Engineer: What surface does this antibody Fv cover on its target, a DNA-binding PadR family transcriptional regulator from Streptosporangiales?

The target sequence is: MPRGTSEVSEPMFFVLTALLNGPLHGHAISKLIQELSNGRVRPSVGTLYGILERLHERGVIAVDREETVNGRNRRYFRITDEGQALVEAEARRMQDAAALVLRLSPGQAQAWGLWGQASRAGKGPLGTGPGWRAPGGALVPGIARG

The starting design is: VH: QVQLQESGPGLVKPSETLSLTCTVSGFSLSSDSFHWVRQAPGKGLEWLGVIYKSGKTHYNTPFTSRLTISVDTSKNQFSLKLSSVTAADTAVYYCAREIILTIDHWGQGTLVTVSS VL: EIVLTQSPDFQSVTPKEKVTITCRASQSDEFVIHWYQQKPDQSPKLLIKHDSTLHSGIPSRFSGSGSGTDFTLTINSLEAEDAATYYCQQDDYYPVTFGQGTKLEIK

Modelled complex:
């Protein structure tokens, strides 16, 4: 598979992530990707449907079903197995990149040590959801709800 | 090459049933949805209805009592029947394919004239 | 029913000019517009999908823009072969509707 520097654009990543927990129609996808990106990703309606078409052409999403709700034609999209593999691979790439920055950051060792002392009274793990957090560290983007 | 081709009688008598078939080649009828659209001479485009791969249909309101759209997946064909026709139903009839809320392929159209 | 109103109904144009056709929807509902070209005795041909995405094989002189209730098709440098009738279309709401059409003729 040929790859550029950004095989999965940021809006595409959030659309796939939004679909990890089940099929959604376009309006619901738009709202959820805004929530997941803390308002940073807000494609226009036309741009969103363009993204959906590209993802569909790549086989990473499919039409799940159609229905009419309050006069509106709603088409639900689902992520495919290929789409789930793609978003998971992209999440791993982001996690690896963030780890590199944290390892090379001049202040990383101090922030990590301070957080460990203040938050855990010693040396226990953080006991958080997916991934680990440090008081002075930043998380890699791409955390999904599902 | 992806193609849609309308076929059926070019002349239908008033009060009879207009019956057309659309033959699809180059992609499967089960891939998305298919539409019928008509255009009276010198007029604009008028949507008649759609059929989905699920078999579900939606018809334009004026046609709900007269229009039936059906599909034969074994022949890659879908059909239109419009009952009780009048001169007002004289038009070029198009079949078309939709994917992701976009009608991207149209047949070449077939003229149906309703005349005694 | 979503009514799409195009403007103008008709325009006589000179090659190389920039042409703008508008489409106004009767209500705002976060839907998309598609644009079609129809030459005499031919079927409609998709030009622009999802407001602004150029369909495969369509010349780059065509572009689309807009949102909400107001949408625009632009032909940046008109060619003689662009003489045709142009339609906008929506299918987020049933019934699917088309604009009434805009006919472009060469002067």
């Amino acid at each position: 598979m040929p790859r550029g520097t950004s095989e999965v654009s940021e809006p595409m990543f959030f659309v796939l992530t939004a679909l990890l927990n089940g099929p959604l129609h376009g309006h619901a996808i738009s709202k959820l990707i805004q929530e997941l990106s803390n308002g940073r990703v807000r494609p226009s309606v036309g741009t969103l449907y363009g993204i959906l078409e590209r993802l569909h052409e790549r086989g990473v999403i499919a039409v799940d079903r159609e229905e009419t709700v309050n006069g509106r034609n709603r088409r639900y999209f689902r992520i495919t197995d290929e789409g789930q593999a793609l978003v998971e691979a992209e999440a791993r790439r982001m996690q690896d990149a963030a780890a590199l920055v944290l390892r090379l950051s001049p202040g990383q060792a101090q922030a990590w040590g301070l957080w460990g002392q203040a938050s855990r009274a010693g040396k226990g793990p953080l006991g958080t959801g997916p991934g680990w957090r440090a008081p002075g560290g930043a998380l890699v983007p791409g955390i999904a709800r599902g | 090459q992806v193609q849609l081709q309308e076929s059926g009688p070019g002349l239908v008598k008033p009060s009879e049933t207009l019956s057309l078939t659309c033959t699809v080649s180059g992609f499967s009828l089960s891939s998305d949805s298919f539409h019928w659209v008509r255009q009276a001479p010198g007029k604009g485009l008028e949507w008649l209805g759609v059929i989905y791969k699920s078999g579900k249909t939606h018809y334009n309101t004026p046609f709900t009592s007269r229009l039936t759209i059906s599909v034969d997946t074994s022949k890659n064909q879908f059909s239109l029947k419009l009952s009780s026709v009048t001169a007002a139903d004289t038009a070029v009839y198009y079949c078309a394919r939709e994917i992701i809320l976009t009608i991207d392929h149209w047949g070449q159209g077939t003229l149906v004239t309703v005349s005694s | 029913e979503i009514v799409l109103t195009q403007s103008p109904d008709f325009q006589s144009v000179t090659p190389k000019e920039k042409v703008t056709i508008t489409c106004r929807a009767s209500q705002s509902d976060e839907f998309v517009i598609h644009w079609y070209q129809q030459k005499p005795d031919q079927s409609p041909k998709l030009l622009i999908k999802h407001d602004s995405t150029l369909h495969s094989g369509i010349p780059s002189r065509f572009s689309g823009s807009g949102s909400g209730t107001d949408f625009t098709l632009t032909i940046n440098s008109l060619e003689a072969e662009d003489a045709a009738t142009y339609y906008c279309q929506q299918d987020d709401y049933y019934p699917v509707t088309f604009g009434q059409g805009t006919k472009l003729e060469i002067k």

Analyst: It covers a helical face bearing target Y49, E53 and H56, and adjoining strands bearing target E66, R72, N73 and R75. Numbering is sequential along each chain, with no antibody scheme applied. All structures, and the direction of every shift in binding, come from computation and lack confirmation by measurement.

Engineer: Each round is compared with the parent, the best design so far. What comes of Y to D at position 94 of VL?

Analyst: Predicted affinity falls sharply. In CDR-L3, VL Y94 rests against target N73 and hydrogen-bonds to it. Losing the ring may remove that support, but the variant cannot be placed reliably, so its contacts are unknown.

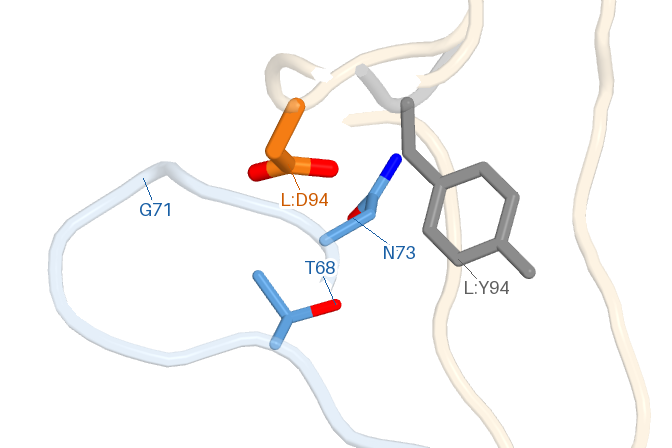
Y to D at VL position 94, with the old side chain gray, the new one orange and target T68, G71 and N73 blue. Here and below, any dashes link polar atoms that lie close in one sampled model; the description keeps to bonds found in a majority of the models.

Engineer: And Y to N at position 52 of VH?

Analyst: It comes out far behind in the prediction. This CDR-H2 tyrosine lies against target E66. Asparagine offers much less surface, a plausible cause, though there is no trustworthy pose to inspect.

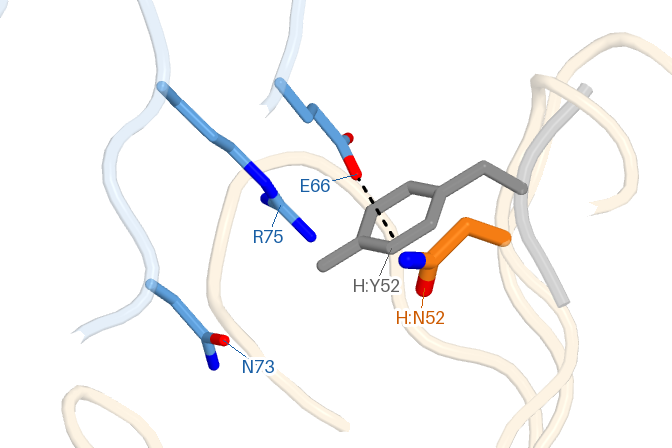
Y to N at VH position 52, with target E66, N73 and R75.

Engineer: What about D to N at position 91 of VL?

Analyst: Predicted affinity rises, and this becomes the parent. Both residues hydrogen-bond through their backbone to target N73. Elsewhere, VH L29 and VH S31 now reach target H56, and VH S31 also meets target V63. Removing a charge may help, but the local contact doesn't explain the gain.

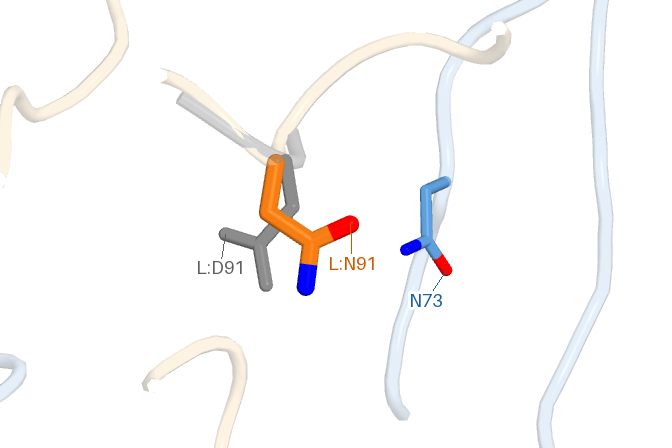
D to N at VL position 91, with target N73.

Engineer: On that parent, what does Y to D at position 94 of VL do?

Analyst: This time it comes out ahead in the prediction and is carried forward. Aspartate keeps this parent's backbone bond to target G71, leaves N73 and settles against T68 and G71. VH Y52 gains contacts with target E67 and T68, and VH S33 bonds to target E66, while the previous round's new contacts disappear. The change's value apparently depends on the residue at VL position 91.

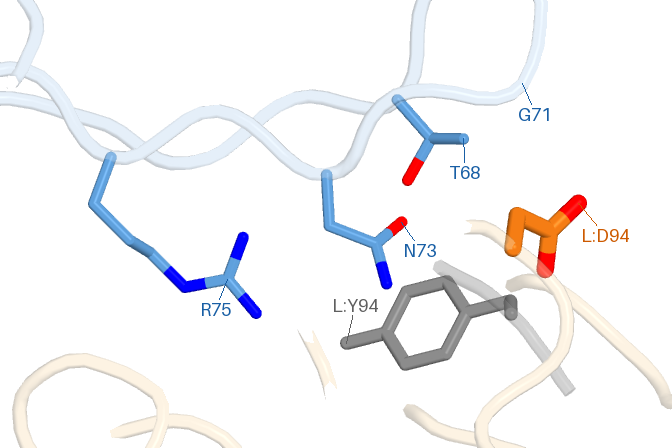
Y to D at VL position 94, with target T68, G71, N73 and R75.

Engineer: How does I to H at position 99 of VH fare?

Analyst: Predicted affinity falls steeply. The CDR-H3 isoleucine presses against target H56, whereas histidine only grazes H56 and E57. The binder shifts, VH K53 loses its bonds to target V63 and E66, and VH I100 leaves target Y49. A polar ring seems a poor substitute for branched hydrocarbon here.

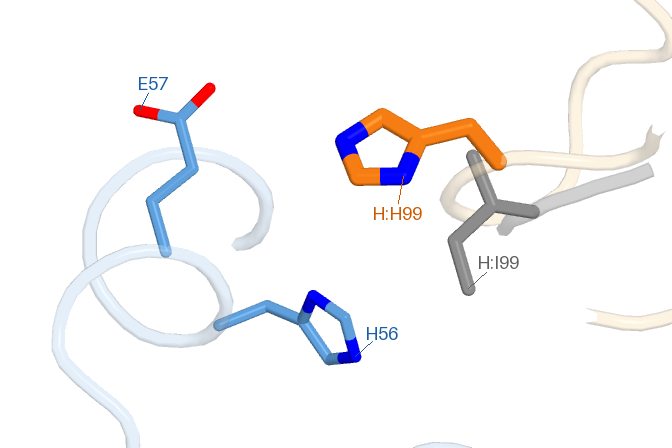
I to H at VH position 99, with target H56 and E57.

Engineer: Suppose Y to S at position 52 of VH comes with D to Y at position 94 of VL?

Analyst: The pair lands far behind in the prediction, with no dependable pose. In the parent, VH Y52 touches target E66, E67 and R75 and bonds to T68, while VL D94 sits against target T68 and G71. Serine probably cannot span the tyrosine's site, but the VL change also undoes a gain, so neither takes the blame alone.

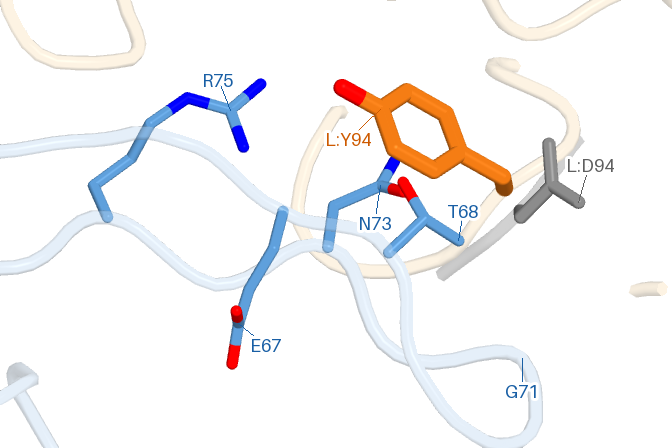
D to Y at VL position 94, with the variant laid onto the parent's pose beside target T68, G71 and N73.

Engineer: And L to A at position 101 of VH, with D to I at position 94 of VL?

Analyst: Together they come out behind in the prediction. VH L101, in CDR-H3, spans target Y49 and R75, while alanine reaches only R75. VL I94 keeps the backbone bond to target G71 but leans on N73 instead of T68. VH I100 also loses target Y49, so uncovering that ring may outweigh contacts gained elsewhere, though neither change is isolated.

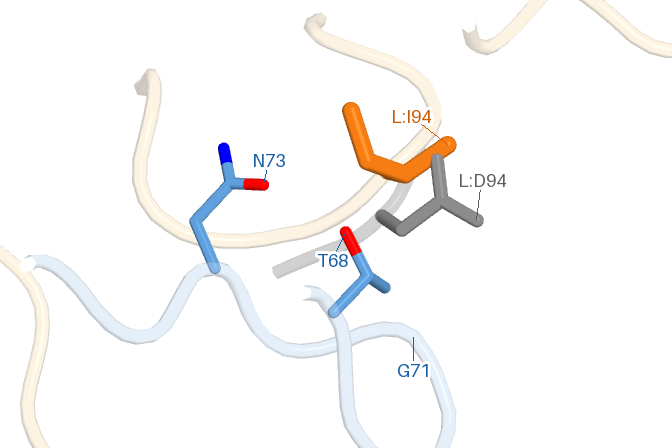
D to I at VL position 94, with target T68, G71 and N73.

Engineer: What happens with E to D at position 30 of VL?

Analyst: Predicted affinity holds about level, and the parent stays. The CDR-L1 glutamate bonds to target H27 and touches V45. The shorter aspartate keeps V45 and loses H27, while its backbone and that of VL D92 bond to target R72, perhaps in compensation.

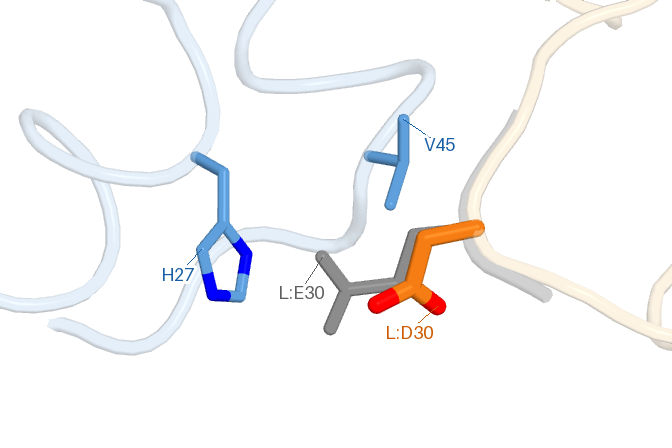
E to D at VL position 30, with target H27 and V45.

Engineer: And I to L at position 100 of VH?

Analyst: Predicted affinity falls. This CDR-H3 isoleucine fits among target Y49, E53, H56 and F77. Leucine keeps all but Y49, and VH Y52 loses target R75. Since the side chains are equal in size, the position of the branch probably matters.

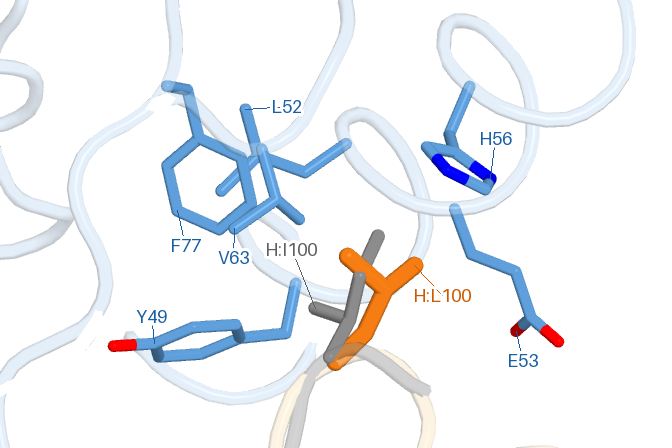
I to L at VH position 100, with target Y49, E53, H56 and F77.

Engineer: What of E to N at position 30 of VL?

Analyst: The prediction is roughly a tie, so glutamate stays. Asparagine gives up target H27 and V45 but brings the same backbone bonds to target R72 as aspartate. A negative charge appears dispensable here.

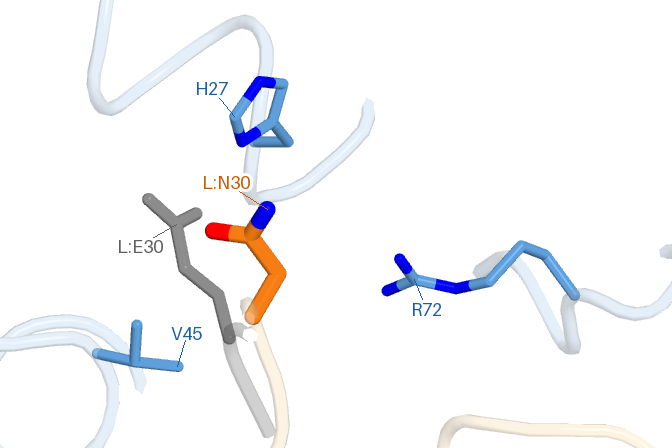
E to N at VL position 30, with target H27, V45 and R72.

Engineer: How about K to L at position 53 of VH, plus Y to R at position 93 of VL?

Analyst: That variant comes out behind in the prediction. VH K53, in CDR-H2, bonds to the backbone of target V63 and through its own backbone to E66, whereas leucine merely brushes E66. VL R93 trades tyrosine's bond to target R72 for one to the G71 backbone, and puts its positive charge beside R72. Either change could be costly, despite a new salt bridge between VL D29 and target R72.

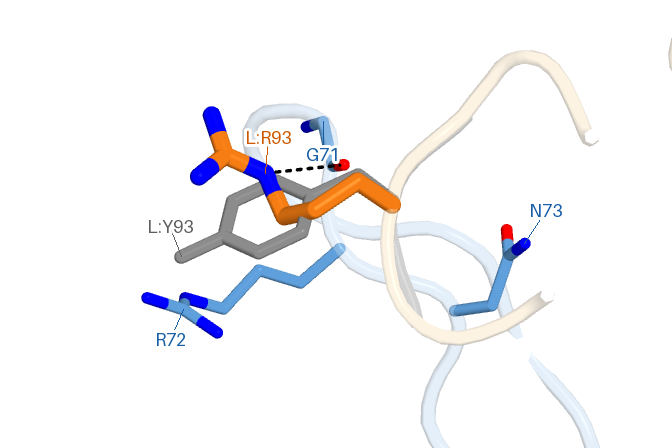
Y to R at VL position 93, with target G71, R72 and N73.

Engineer: And D to R at position 94 of VL?

Analyst: Predicted affinity falls a long way. Arginine retains target T68 and the G71 backbone bond and adds N73, but VH Y52 and VH L101 lose target R75, and VH I100 loses target Y49. A long cation near this arginine-rich stretch may unsettle the surrounding packing.

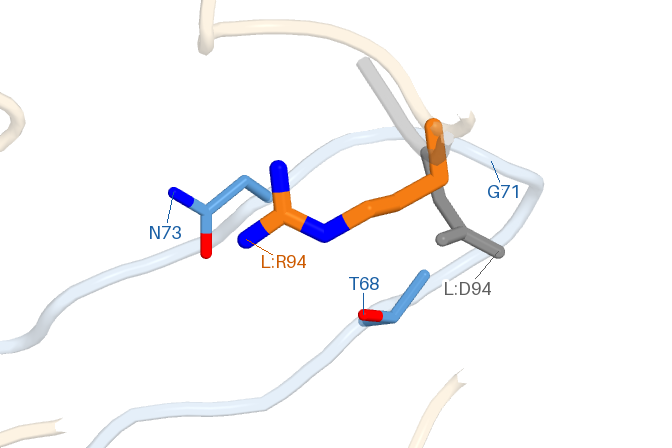
D to R at VL position 94, with target T68, G71 and N73.

Engineer: What does D to N at position 94 of VL give?

Analyst: It finishes behind the parent in the prediction. Asparagine keeps the backbone bond to target G71 and adds hydrogen bonds to T68 and N73, while VH Y52 loses target R75. Extra hydrogen bonds guarantee nothing, and the contacts don't clearly explain this loss.

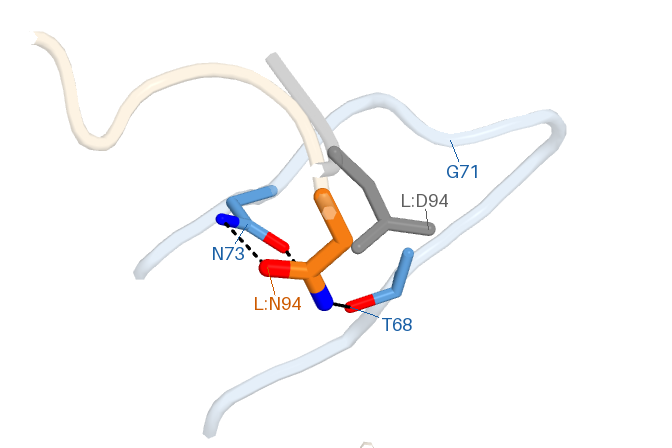
D to N at VL position 94, with target T68, G71 and N73.

Engineer: And F to L at position 31 of VL?

Analyst: Predicted affinity is essentially unchanged, and the parent stays. The CDR-L1 phenylalanine only skims target V45, and leucine makes no lasting contact, so there seems little to lose.

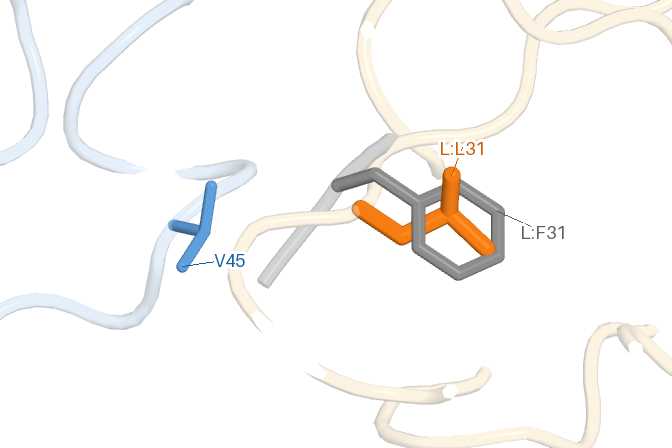
F to L at VL position 31, with target V45.

Engineer: How does K to R at position 53 of VH fare?

Analyst: Predicted affinity rises, making this the parent. Arginine preserves lysine's hydrogen bonds to target V63 and E66, adds packing against V63 and forms a salt bridge with E66. Its longer reach and broad charged tip probably suit that acid, even though VH I100 loses target E53.

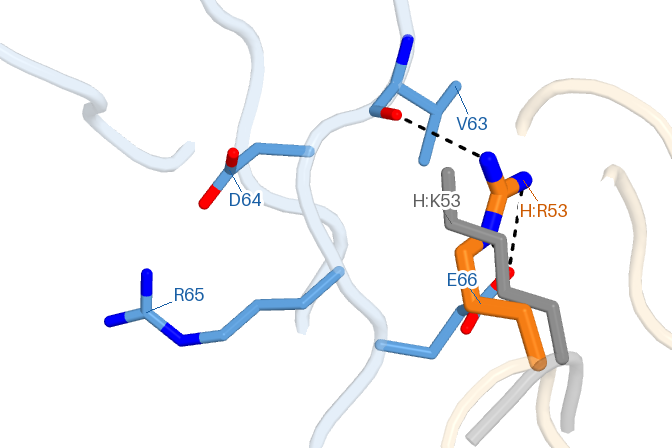
K to R at VH position 53, with target V63, D64, R65 and E66.

Engineer: What about Y to F at position 93 with D to L at position 94, both in VL?

Analyst: The pair comes out ahead in the prediction, and both are kept. VL F93 lies against target R74 as well as R72. VL L94 leaves target T68 and G71 for E66 and R75, and its backbone bond moves to N73. The pose shifts, with VH D32 gaining bonds to target H56 and V63, VH Y52 losing target E67 and T68, and VH R53 losing its bond to target V63. Nonpolar groups may suit the hydrocarbon stems of these charged target residues, but neither change earns the credit alone.

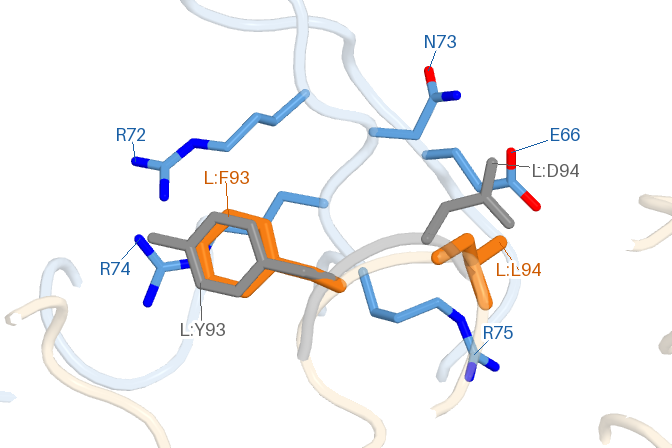
Y to F at VL position 93 and D to L at VL position 94, with the old binder laid onto the new pose beside target E66, R72, N73, R74 and R75.

Engineer: And D to I at position 32 of VH?

Analyst: It draws about even in the prediction, so aspartate stays. That CDR-H1 residue bonds to target H56 and the V63 backbone and touches A62. Isoleucine hardly reaches H56, though VH Y52 picks up target V63. The lost bonds may only have repaid the cost of taking a charge out of water.

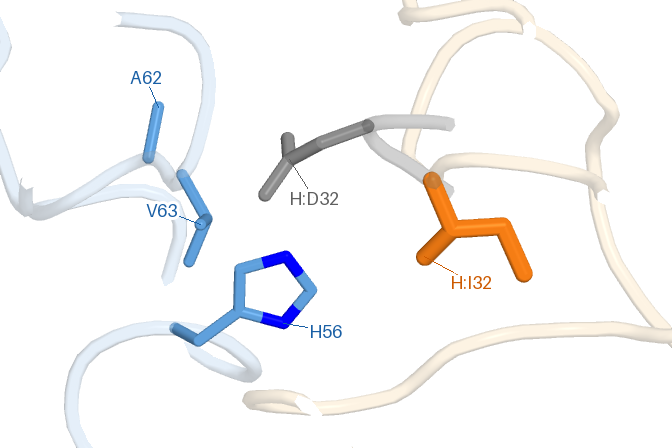
D to I at VH position 32, with target H56, A62 and V63.

Engineer: Which design ranks highest overall?

Analyst: The one carrying VH R53 with VL N91, F93 and L94. It comes out far ahead of the start in the prediction, with a confidently modelled interface.

Its sequence is: VH: QVQLQESGPGLVKPSETLSLTCTVSGFSLSSDSFHWVRQAPGKGLEWLGVIYRSGKTHYNTPFTSRLTISVDTSKNQFSLKLSSVTAADTAVYYCAREIILTIDHWGQGTLVTVSS VL: EIVLTQSPDFQSVTPKEKVTITCRASQSDEFVIHWYQQKPDQSPKLLIKHDSTLHSGIPSRFSGSGSGTDFTLTINSLEAEDAATYYCQQNDFLPVTFGQGTKLEIK

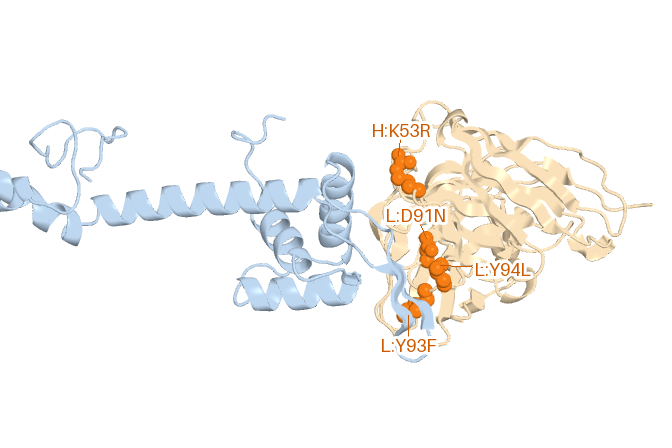
The whole final complex, with the target pale blue, the binder pale orange and side chains that differ from the start as orange spheres.

Engineer: So what does this target want from a binder?

Analyst: On the helical face, the predictions favor precisely shaped hydrophobic residues in CDR-H3, with isoleucine at VH positions 99 and 100, the latter nestled among target Y49, L52, E53, H56 and F77. VH L101 covers target R75 and F77, though it is never changed alone. Salt bridges join VH E98 to target R75 and VL K49 to target E53, but no round tests them.

Along the strands, they favor tyrosine at VH position 52, against target D64, E66 and R75, and neutral asparagine at VL position 91, bonded to target R75. Arginine is preferred at VH position 53, although it is not among the final pose's main contacts. VL F93 and VL L94 are favored as a nonpolar pair. VL positions 30 and 31 and VH position 32 tolerate the changes tried.

The predictions argue against small polar residues at VH position 52, histidine at VH position 99, leucine at VH position 100, and arginine or asparagine in place of VL D94. Judge VL position 94 together with its neighbors, because the same change there can lower predicted affinity in one parent and raise it in another.